Mutations in an antibody Fv directed at a Nonomuraea helix-turn-helix protein

The target is a helix-turn-helix domain-containing protein from Nonomuraea, and the sequence used may be one domain of it. The site spans helices and neighboring loops with many charged side chains.

Target sequence: MKSSPKVDGRQQQDDHLPLLLTIPQVAKELGLKSRDAVYDRIRSGQLRAVDVAGPGSTRTLLRVPADSLRDYIRACPEVHNP

Starting Fv: VH: QVQLQESGPGLVKPSETLSLTCTVSGGSISIGDLDWGWIRQPPGKGLEWIGSILLGVFLLYNPSLKSRVTISVDTSKNQFSLKMNSMTAADTAVYYCARDYNPIDEGEDGKLYLYLDYWGQGTLVTVSS VL: QSALTQPPSVSGAPGQRVAISCTGSSALIEEGSGVHWYQQLPRTAPKLLIYGNSKRPSGVPDRFSGSQSGTSASLVITGLQPEDEADYFCQSFDDDGDVGVFGTGTKVTVL

Folding the sequences together gives this model.
């Protein structure tokens, strides 16, 4: 049985995030000001993206998995005042 | 000031491939400004977005056209191009190139705007035997 | 399927106010890249008139204004002038698929 006391209160686990984020949603979460800032991070491999449109679709539906966003944040260098 | 100019054939035979080039001139174009789009307008009708290329590599296509369309960029010539296969009479239109723009300014509620701020003059492509 | 619908035409006398609606899905109007408006004078390329629902680029007169509420956006022209006779198109990109959509277009006639 899943933990019933924390169904909606998993705030330490970023449970407010969808499993897959759109480009604008990623920008919002990272405080980025343009779609190209997100696309550039995908191009460089800092963010992972998947196409969820399915085989045979004429449309591309690019999404960023929430785990990719968490990995990106973890990899960001910490800033210190020497 | 940035200017865009379409070039390519005005007449294409049915079933053949349209190839258009947009040359970007004037003004300052930073290396990061590699967002470009193609739009068409059949005579007397409305505008139809064909597709865009972002950062020179990410391709966005109108789903109804995706199987026939390729957009590419040649940064060394300040050009980007459209290829559209299997042309039919329904593809007769004025074809425009344009710059896609992502302003830094936040929109209402933090939206990320994407719009077409500079347009070429347009070139008529007629598909006829 | 994704569509932005505009009235085919509106008209007004010089000095009057006209409004052009643009209606569509939540994905295009409420949650999209913003609603943008283009003016196309006869036999010319479209020109950006309004971006981000309500913002005017430099050089666009303040008698042009835009707004968005719910699944509808509006372009308003006050103090209508003969040179405003043109076709007007709304446009957005949806958030889900980055698919660009133009509205059906509205011809503004100045009487």
């Amino acid at each position: 049985m899943k933990s019933s006391p924390k169904v909606d209160g998993r705030q330490q686990q970023d449970d407010h995030l969808p499993l897959l984020l759109t480009i604008p949603q990623v920008a919002k979460e990272l405080g980025l000001k343009s779609r190209d800032a997100v696309y550039d991070r995908i191009r460089s491999g800092q963010l992972r993206a998947v196409d969820v449109a399915g085989p045979g679709s004429t449309r591309t539906l690019l999404r960023v998995p929430a785990d990719s966003l968490r990995d990106y944040i973890r990899a960001c260098p910490e800033v210190h005042n020497p | 000031q940035v200017q865009l100019q379409e070039s390519g054939p005005g007449l294409v035979k049915p079933s053949e491939t349209l190839s258009l080039t947009c040359t970007v001139s004037g003004g300052s174009i930073s290396i990061g400004d590699l967002d470009w789009g193609w739009i068409r307008q059949p005579p007397g009708k409305g505008l139809e977005w064909i597709g865009s290329i972002l950062l020179g590599v990410f391709l966005l296509y109108n789903p109804s056209l995706k199987s026939r369309v390729t957009i590419s960029v040649d940064t060394s010539k300040n050009q980007f191009s459209l290829k559209m296969n299997s042309m039919t009479a329904a593809d007769t239109a004025v074809y425009y190139c344009a710059r896609d723009y992502n302003p830094i300014d936040e929109g209402e509620d933090g939206k990320l705007y994407l719009y077409l701020d500079y347009w070429g003059q347009g070139t008529l492509v007629t598909v006829s035997s | 399927q994704s569509a932005l619908t505009q009235p085919p035409s509106v008209s007004g006398a010089p000095g009057q106010r006209v409004a052009i609606s643009c209606t569509g899905s939540s994905a295009l109007i409420e949650e999209g890249s913003g609603v943008h408006w283009y003016q196309q004078l006869p036999r010319t390329a479209p020109k950006l008139l309004i971006y981000g629902n309500s913002k005017r680029p430099s050089g666009v007169p303040d008698r042009f204004s835009g707004s968005q509420s719910g699944t509808s956006a509006s372009l308003v022209i006050t103090g209508l002038q003969p040179e405003d006779e043109a076709d007007y198109f709304c446009q957005s990109f949806d958030d889900d698929g980055d698919v660009g959509v133009f509205g059906t277009g509205t011809k503004v006639t100045v009487l």

All structures and binding changes described here are model predictions, not experimental observations. Residues are numbered sequentially along each chain, not by an antibody convention. Each trial mutates the parent, the best design so far, and is compared with it. The starting Fv has no reliably placed binding pose.

Trial 1 makes heavy-chain N102L and L112W in CDR-H3, and the variant scores below the parent. Both mutations add hydrophobic surface, but neither design docks convincingly, so contacts cannot explain the drop.

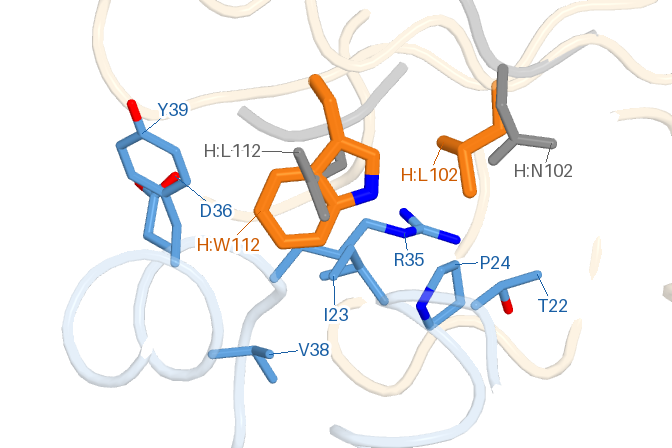
Heavy-chain N102L and L112W near target Pro24, Arg35 and Tyr39, with old side chains in gray, new ones in orange and target residues in blue. These views use one predicted model apiece and draw its polar contacts as dashes; only those that persist from model to model count as bonds in the text.

Trial 2 makes heavy-chain L114I in CDR-H3, and predicted affinity increases greatly. A defined pose emerges, with Ile114 resting against target Arg35. Isoleucine is the same size as leucine but branches closer to the backbone, which may steady the loop or better fit the arginine's aliphatic stem. This variant becomes the parent.

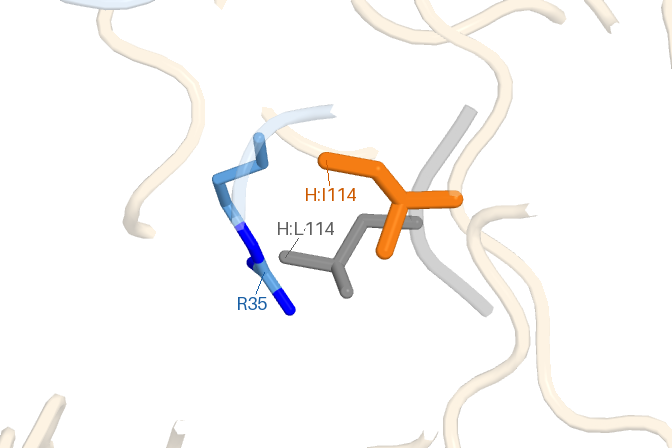
Heavy-chain L114I beside target Arg35.

Trial 3 combines heavy-chain D35Q in CDR-H1 with I104F in CDR-H3 and scores far below the parent. Heavy-chain Asp35 forms a salt bridge with target Arg35, despite lying near the like-charged target Asp36, and heavy-chain Ile104 leans on target Lys33. The variant has no dependable pose. Neutralizing the salt bridge is a plausible cause, though the bulkier phenylalanine may contribute.

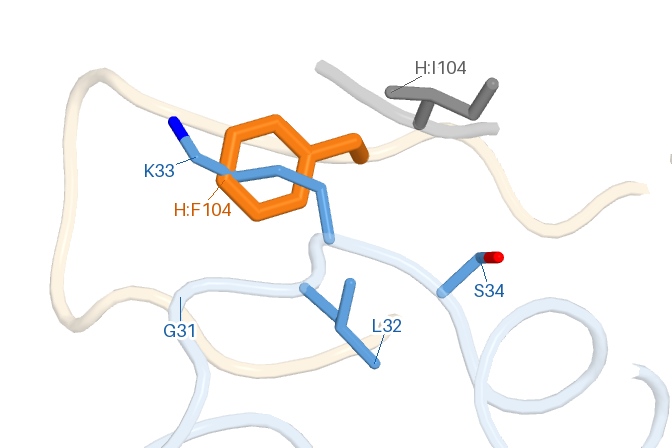
Heavy-chain I104F with the target segment from Gly31 to Ser34.

Trial 4 pairs heavy-chain P103I in CDR-H3 with light-chain G97F in CDR-L3, and predicted affinity increases. Light-chain Phe97 keeps the glycine's backbone hydrogen bond to target Arg35 and adds packing on target Pro24, which heavy-chain Leu112 stops touching. Heavy-chain Pro103 only grazes target Lys33 and Ser34, and its replacement makes no lasting contact. Aromatic rings pack well on proline, but a change in CDR-H3 flexibility could also explain the gain. Both mutations are carried forward.

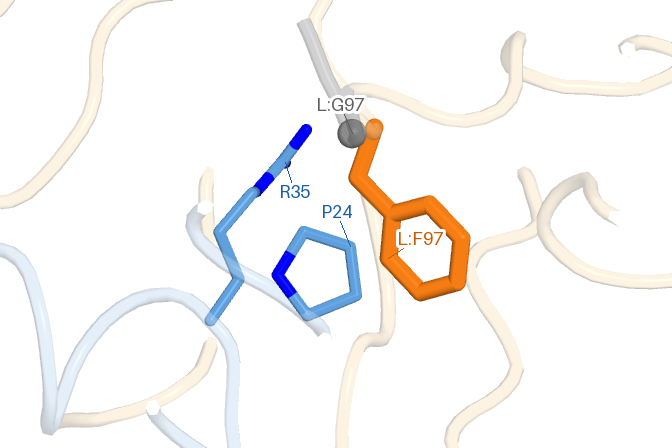
Light-chain G97F with target Pro24 and Arg35.

In trial 5, heavy-chain F58L in CDR-H2 and I114M in CDR-H3 bring a large decrease in predicted affinity. In the parent, Phe58 lies against target Tyr39 and Arg43, both good partners for an aromatic ring, and Ile114 against target Arg35. The variant gives up the ring and the branched side chain together, and its pose becomes uncertain.

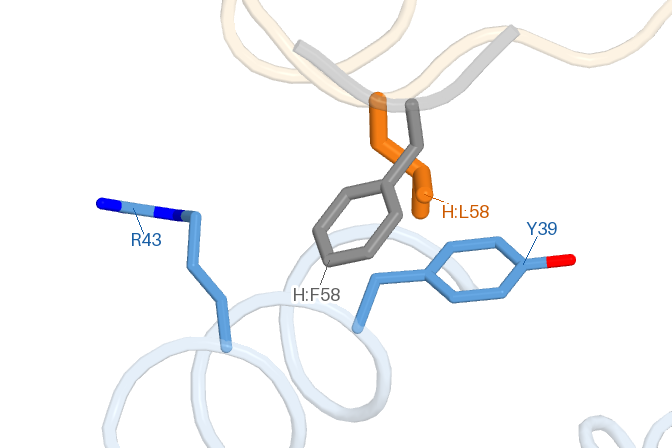
Heavy-chain F58L with target Tyr39 and Arg43.

Trial 6 introduces heavy-chain L54K in CDR-H2 and light-chain D94G in CDR-L3, and it scores far below the parent. Heavy-chain Leu54 nestles among target Arg35, Asp36 and Tyr39, while light-chain Asp94 forms a salt bridge with target Arg59. The variant cannot be placed reliably, perhaps because it brings a positive charge near one arginine and removes the partner of another.

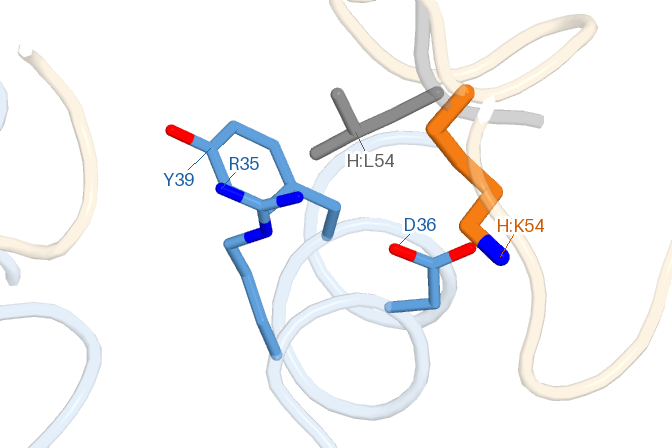
Heavy-chain L54K with target Arg35, Asp36 and Tyr39.

With heavy-chain D33Y in CDR-H1 and F58Y in CDR-H2, trial 7 sharply decreases predicted affinity. Heavy-chain Asp33 touches and hydrogen-bonds to target Ser34, close to target Asp36. Tyrosine would relieve that charge repulsion, yet no clear pose survives. It may be too large at position 33, or the added hydroxyl at position 58 may fit poorly beside target Tyr39 and Arg43.

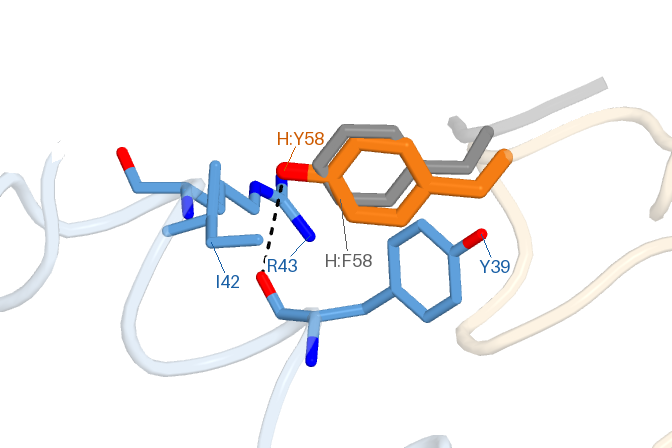
Heavy-chain F58Y with target Tyr39, Ile42 and Arg43.

Trial 8 makes light-chain D95H in CDR-L3 and scores about level with the parent. The aspartate only brushes target Thr22 and Pro24, whereas histidine packs on Pro24. Heavy-chain Asn102, Ile104 and Leu112 gain contacts with target Arg35, Ala27 and Pro24, respectively, but light-chain Phe97 loses its Pro24 packing and its backbone bond to Arg35. The gains and losses appear to cancel, and the parent is retained.

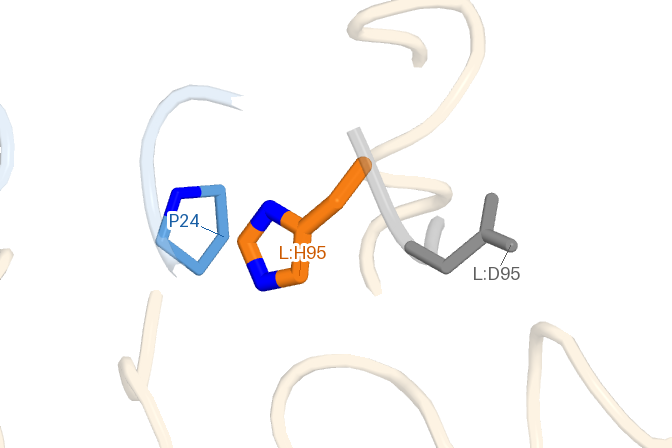
Light-chain D95H beside target Pro24.

Trial 9 makes heavy-chain D33S and L112V, and predicted affinity decreases markedly. The parent's Asp33 hydrogen-bonds to target Ser34, and its Leu112 packs on target Ser34 and Arg35. The variant lacks a trustworthy pose, and its shorter side chains may not reach these partners. Since both serine and tyrosine accompany losses at position 33, size alone is an unlikely explanation there.

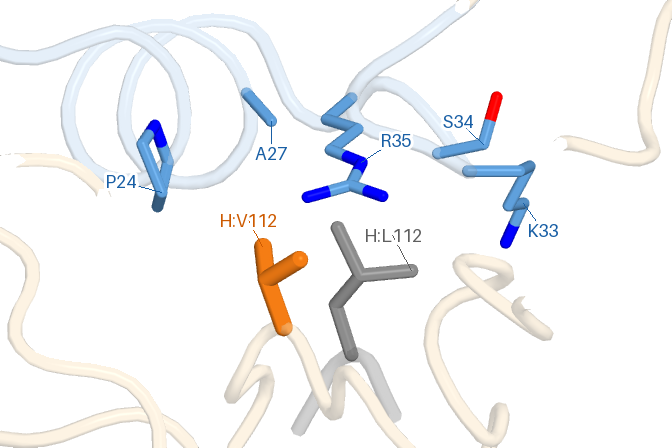
Heavy-chain L112V with target Pro24, Ser34 and Arg35.

Trial 10 joins heavy-chain I104R with light-chain D98E in CDR-L3 and scores above the parent. Where Ile104 only packs on target Lys33, Arg104 hydrogen-bonds to the backbone of target Gly31 and Leu32, rests on Gly31, and pairs backbone to backbone with Lys33. Arginine's long reach and hydrogen-bond donors suit a loop's exposed carbonyls. Light-chain position 98 trades a salt bridge with target Arg59 for hydrogen bonding and packing with target Tyr39.

Nearby, heavy-chain Asp33 gains a salt bridge with target Lys33, heavy-chain Leu55 shifts its backbone bond from target Arg43 to Asp36, and light-chain Phe97 leaves target Pro24. Neither mutation can be credited alone, and both enter the new parent.

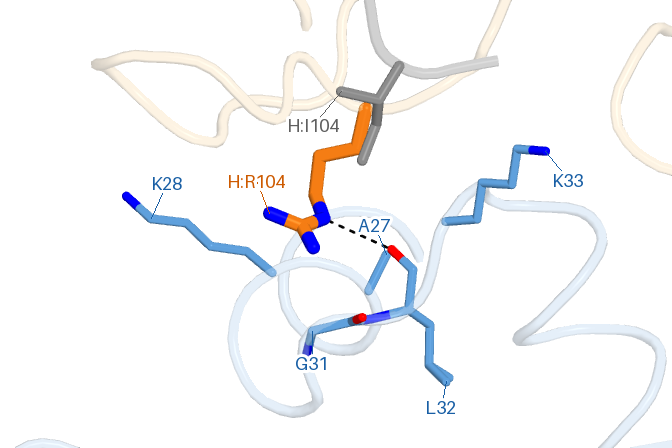
Heavy-chain I104R with target Gly31, Leu32 and Lys33.

Trial 11 makes light-chain E31G in CDR-L1 together with light-chain D95H, and predicted affinity decreases. Position 31 has no persistent target contact in either form. Light-chain Asp95 now packs on target Thr22 and Pro24, and histidine keeps only Pro24. Heavy-chain Arg104 picks up target Ala27 but loses its bond to Gly31, while heavy-chain Leu55 and Ile103 let go of their backbone bond to target Asp36 and packing on Lys33, respectively. These scattered losses may account for the drop.

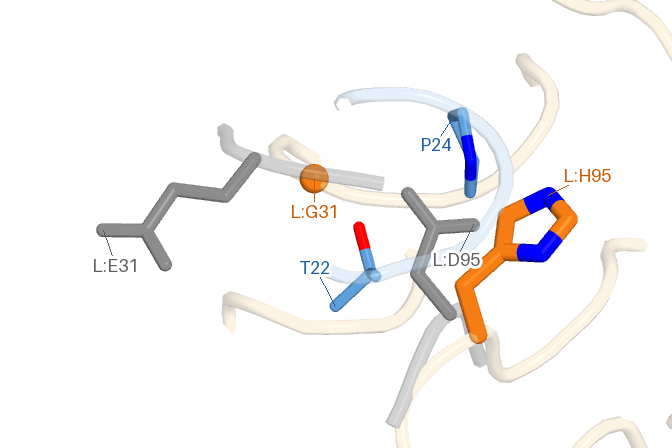
Light-chain E31G and D95H, with target Thr22 and Pro24.

Trial 12, heavy-chain D100E in CDR-H3 with light-chain D95H, scores below the parent. Either acid at heavy-chain position 100 forms a salt bridge with target Arg35, but light-chain His95 hardly reaches target Pro24. Heavy-chain Asp33 and Ile103 lose packing on target Lys33 as heavy-chain Arg104 gains it, and heavy-chain Leu55 swaps its Asp36 backbone bond for contact with target Arg43. The longer acid may displace its neighbors, or histidine may suit this parent less than the earlier one.

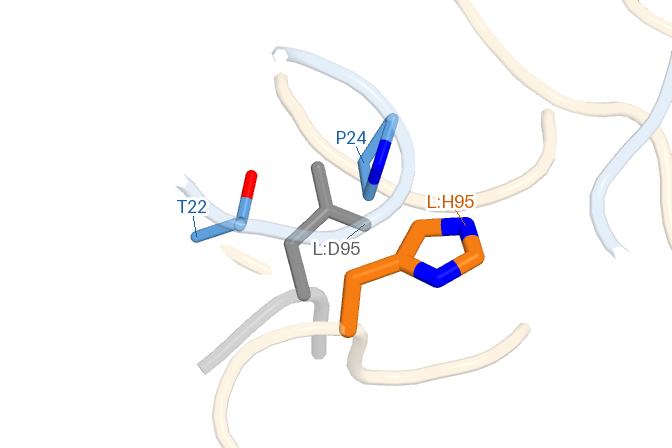
Light-chain D95H with target Thr22 and Pro24.

In trial 13, heavy-chain L55I in CDR-H2 and G110S in CDR-H3 decrease predicted affinity steeply. Leu55 packs along target Asp36, Tyr39 and Asp40 and makes a backbone bond to Asp36, whereas isoleucine holds none of these contacts. Heavy-chain Phe58 also loses target Arg43, and new contacts from heavy-chain Gly56 and Val57 evidently do not compensate. Position 110 skims target Lys28 either way, so disruption of CDR-H2 is the likelier cause.

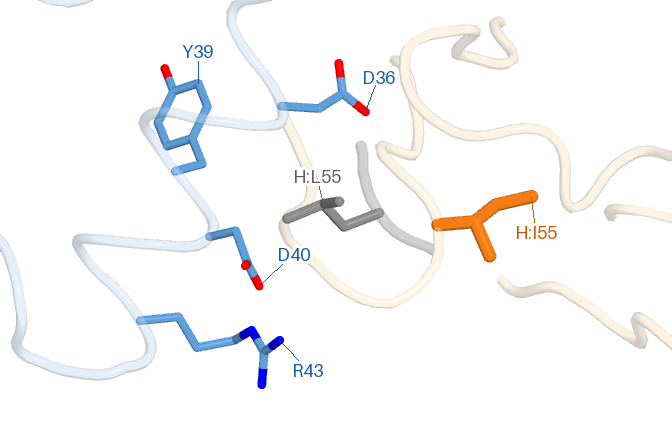
Heavy-chain L55I with target Asp36, Tyr39, Asp40 and Arg43.

Trial 14 makes heavy-chain L55G and R104F and scores far below the parent. Gly55 preserves the backbone bond to target Asp36 but has no side chain to cover the helix. Phe104 retains the backbone pairing with target Lys33 and packs on it, but its ring cannot replace arginine's bonds to target Gly31 and Leu32. At both positions, backbone contacts seem insufficient without the original side chains.

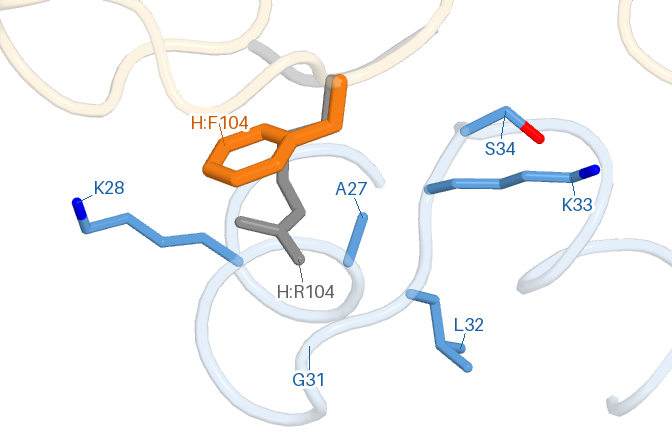
Heavy-chain R104F with target Gly31, Leu32 and Lys33.

Trial 15 combines heavy-chain L54G and G110N, and predicted affinity decreases greatly. Glycine removes the side chain that packs on target Arg35, Asp36 and Tyr39, and the pose is no longer well defined. Heavy-chain Gly110 scarcely meets target Lys28, so the lost leucine is the more obvious explanation, although glycine may matter for the shape of CDR-H3.

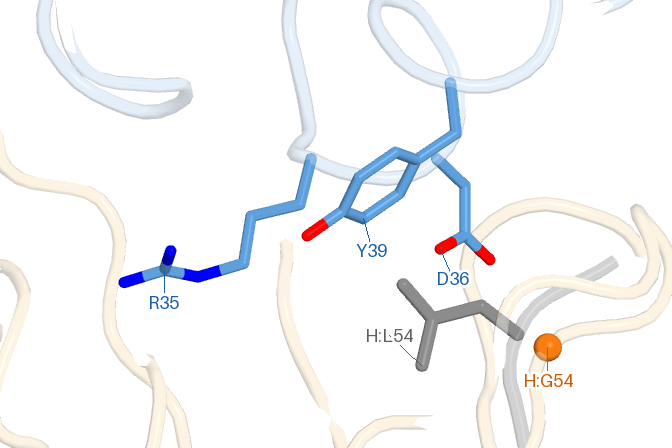
Heavy-chain L54G with target Arg35, Asp36 and Tyr39.

Trial 16 makes heavy-chain D33R and L112F and scores far below the parent. The parent's Asp33 forms a salt bridge with target Lys33 and a hydrogen bond with Ser34, and its Leu112 packs on target Pro24 and Arg35. The variant has no credible pose. Charge reversal beside the lysine is probably unfavorable, and the phenylalanine may crowd its neighbors.

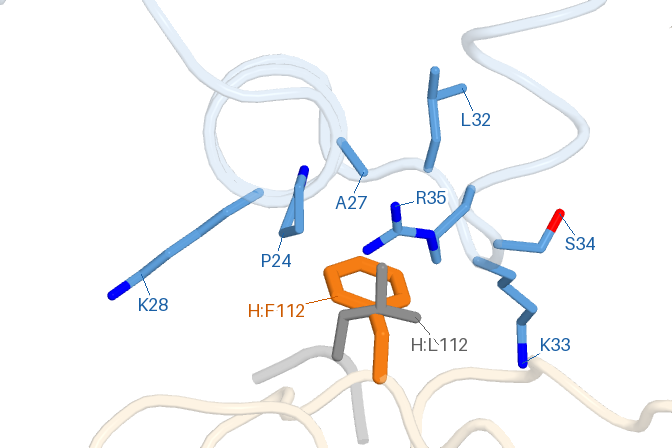
Heavy-chain L112F with target Pro24, Lys33 and Arg35.

The best design overall comes from trial 10 and carries heavy-chain P103I, I104R and L114I with light-chain G97F and D98E. It scores far above the starting Fv, and its predicted interface is of moderate confidence.

Final Fv: VH: QVQLQESGPGLVKPSETLSLTCTVSGGSISIGDLDWGWIRQPPGKGLEWIGSILLGVFLLYNPSLKSRVTISVDTSKNQFSLKMNSMTAADTAVYYCARDYNIRDEGEDGKLYIYLDYWGQGTLVTVSS VL: QSALTQPPSVSGAPGQRVAISCTGSSALIEEGSGVHWYQQLPRTAPKLLIYGNSKRPSGVPDRFSGSQSGTSASLVITGLQPEDEADYFCQSFDDDFEVGVFGTGTKVTVL

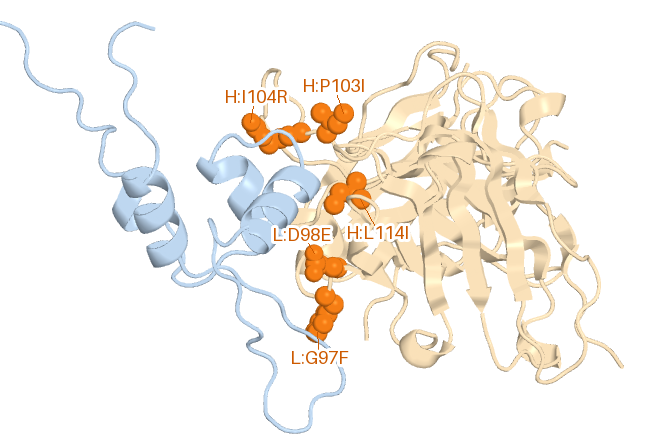
The final complex, with the target in pale blue, the binder in pale orange and side chains that differ from the start as orange spheres.

The predictions favor a binder that surrounds target Arg35 with both acids and aliphatic side chains. Heavy-chain Asp35 and Asp100 supply salt bridges, Asn102 bonds to its backbone, and Leu54, Leu112 and Ile114 pack around it. Isoleucine at position 114 is the only gain traced to a single mutation. The helix face bearing target Asp36, Tyr39, Asp40 and Arg43 favors hydrophobic cover from heavy-chain Leu54, Leu55 and Phe58, with light-chain Glu98 bonding to Tyr39. The target loop from Gly31 to Ser34 favors a long hydrogen-bond donor, heavy-chain Arg104, and an acid, heavy-chain Asp33. At the edge, light-chain Asp96 pairs with target Arg63, and light-chain Phe97 ends up against target Arg59 and Leu61.

The models disfavor removing or reversing the acids that face target lysine and arginine, and shrinking or reshaping the hydrophobic residues at heavy-chain positions 54, 55, 58 and 112, even conservatively. Aromatic replacements at heavy-chain positions 104 and 112 also fare poorly, and histidine at light-chain position 95 brings no predicted gain. Because most of these mutations are tested in pairs, the preference at any one position remains an inference.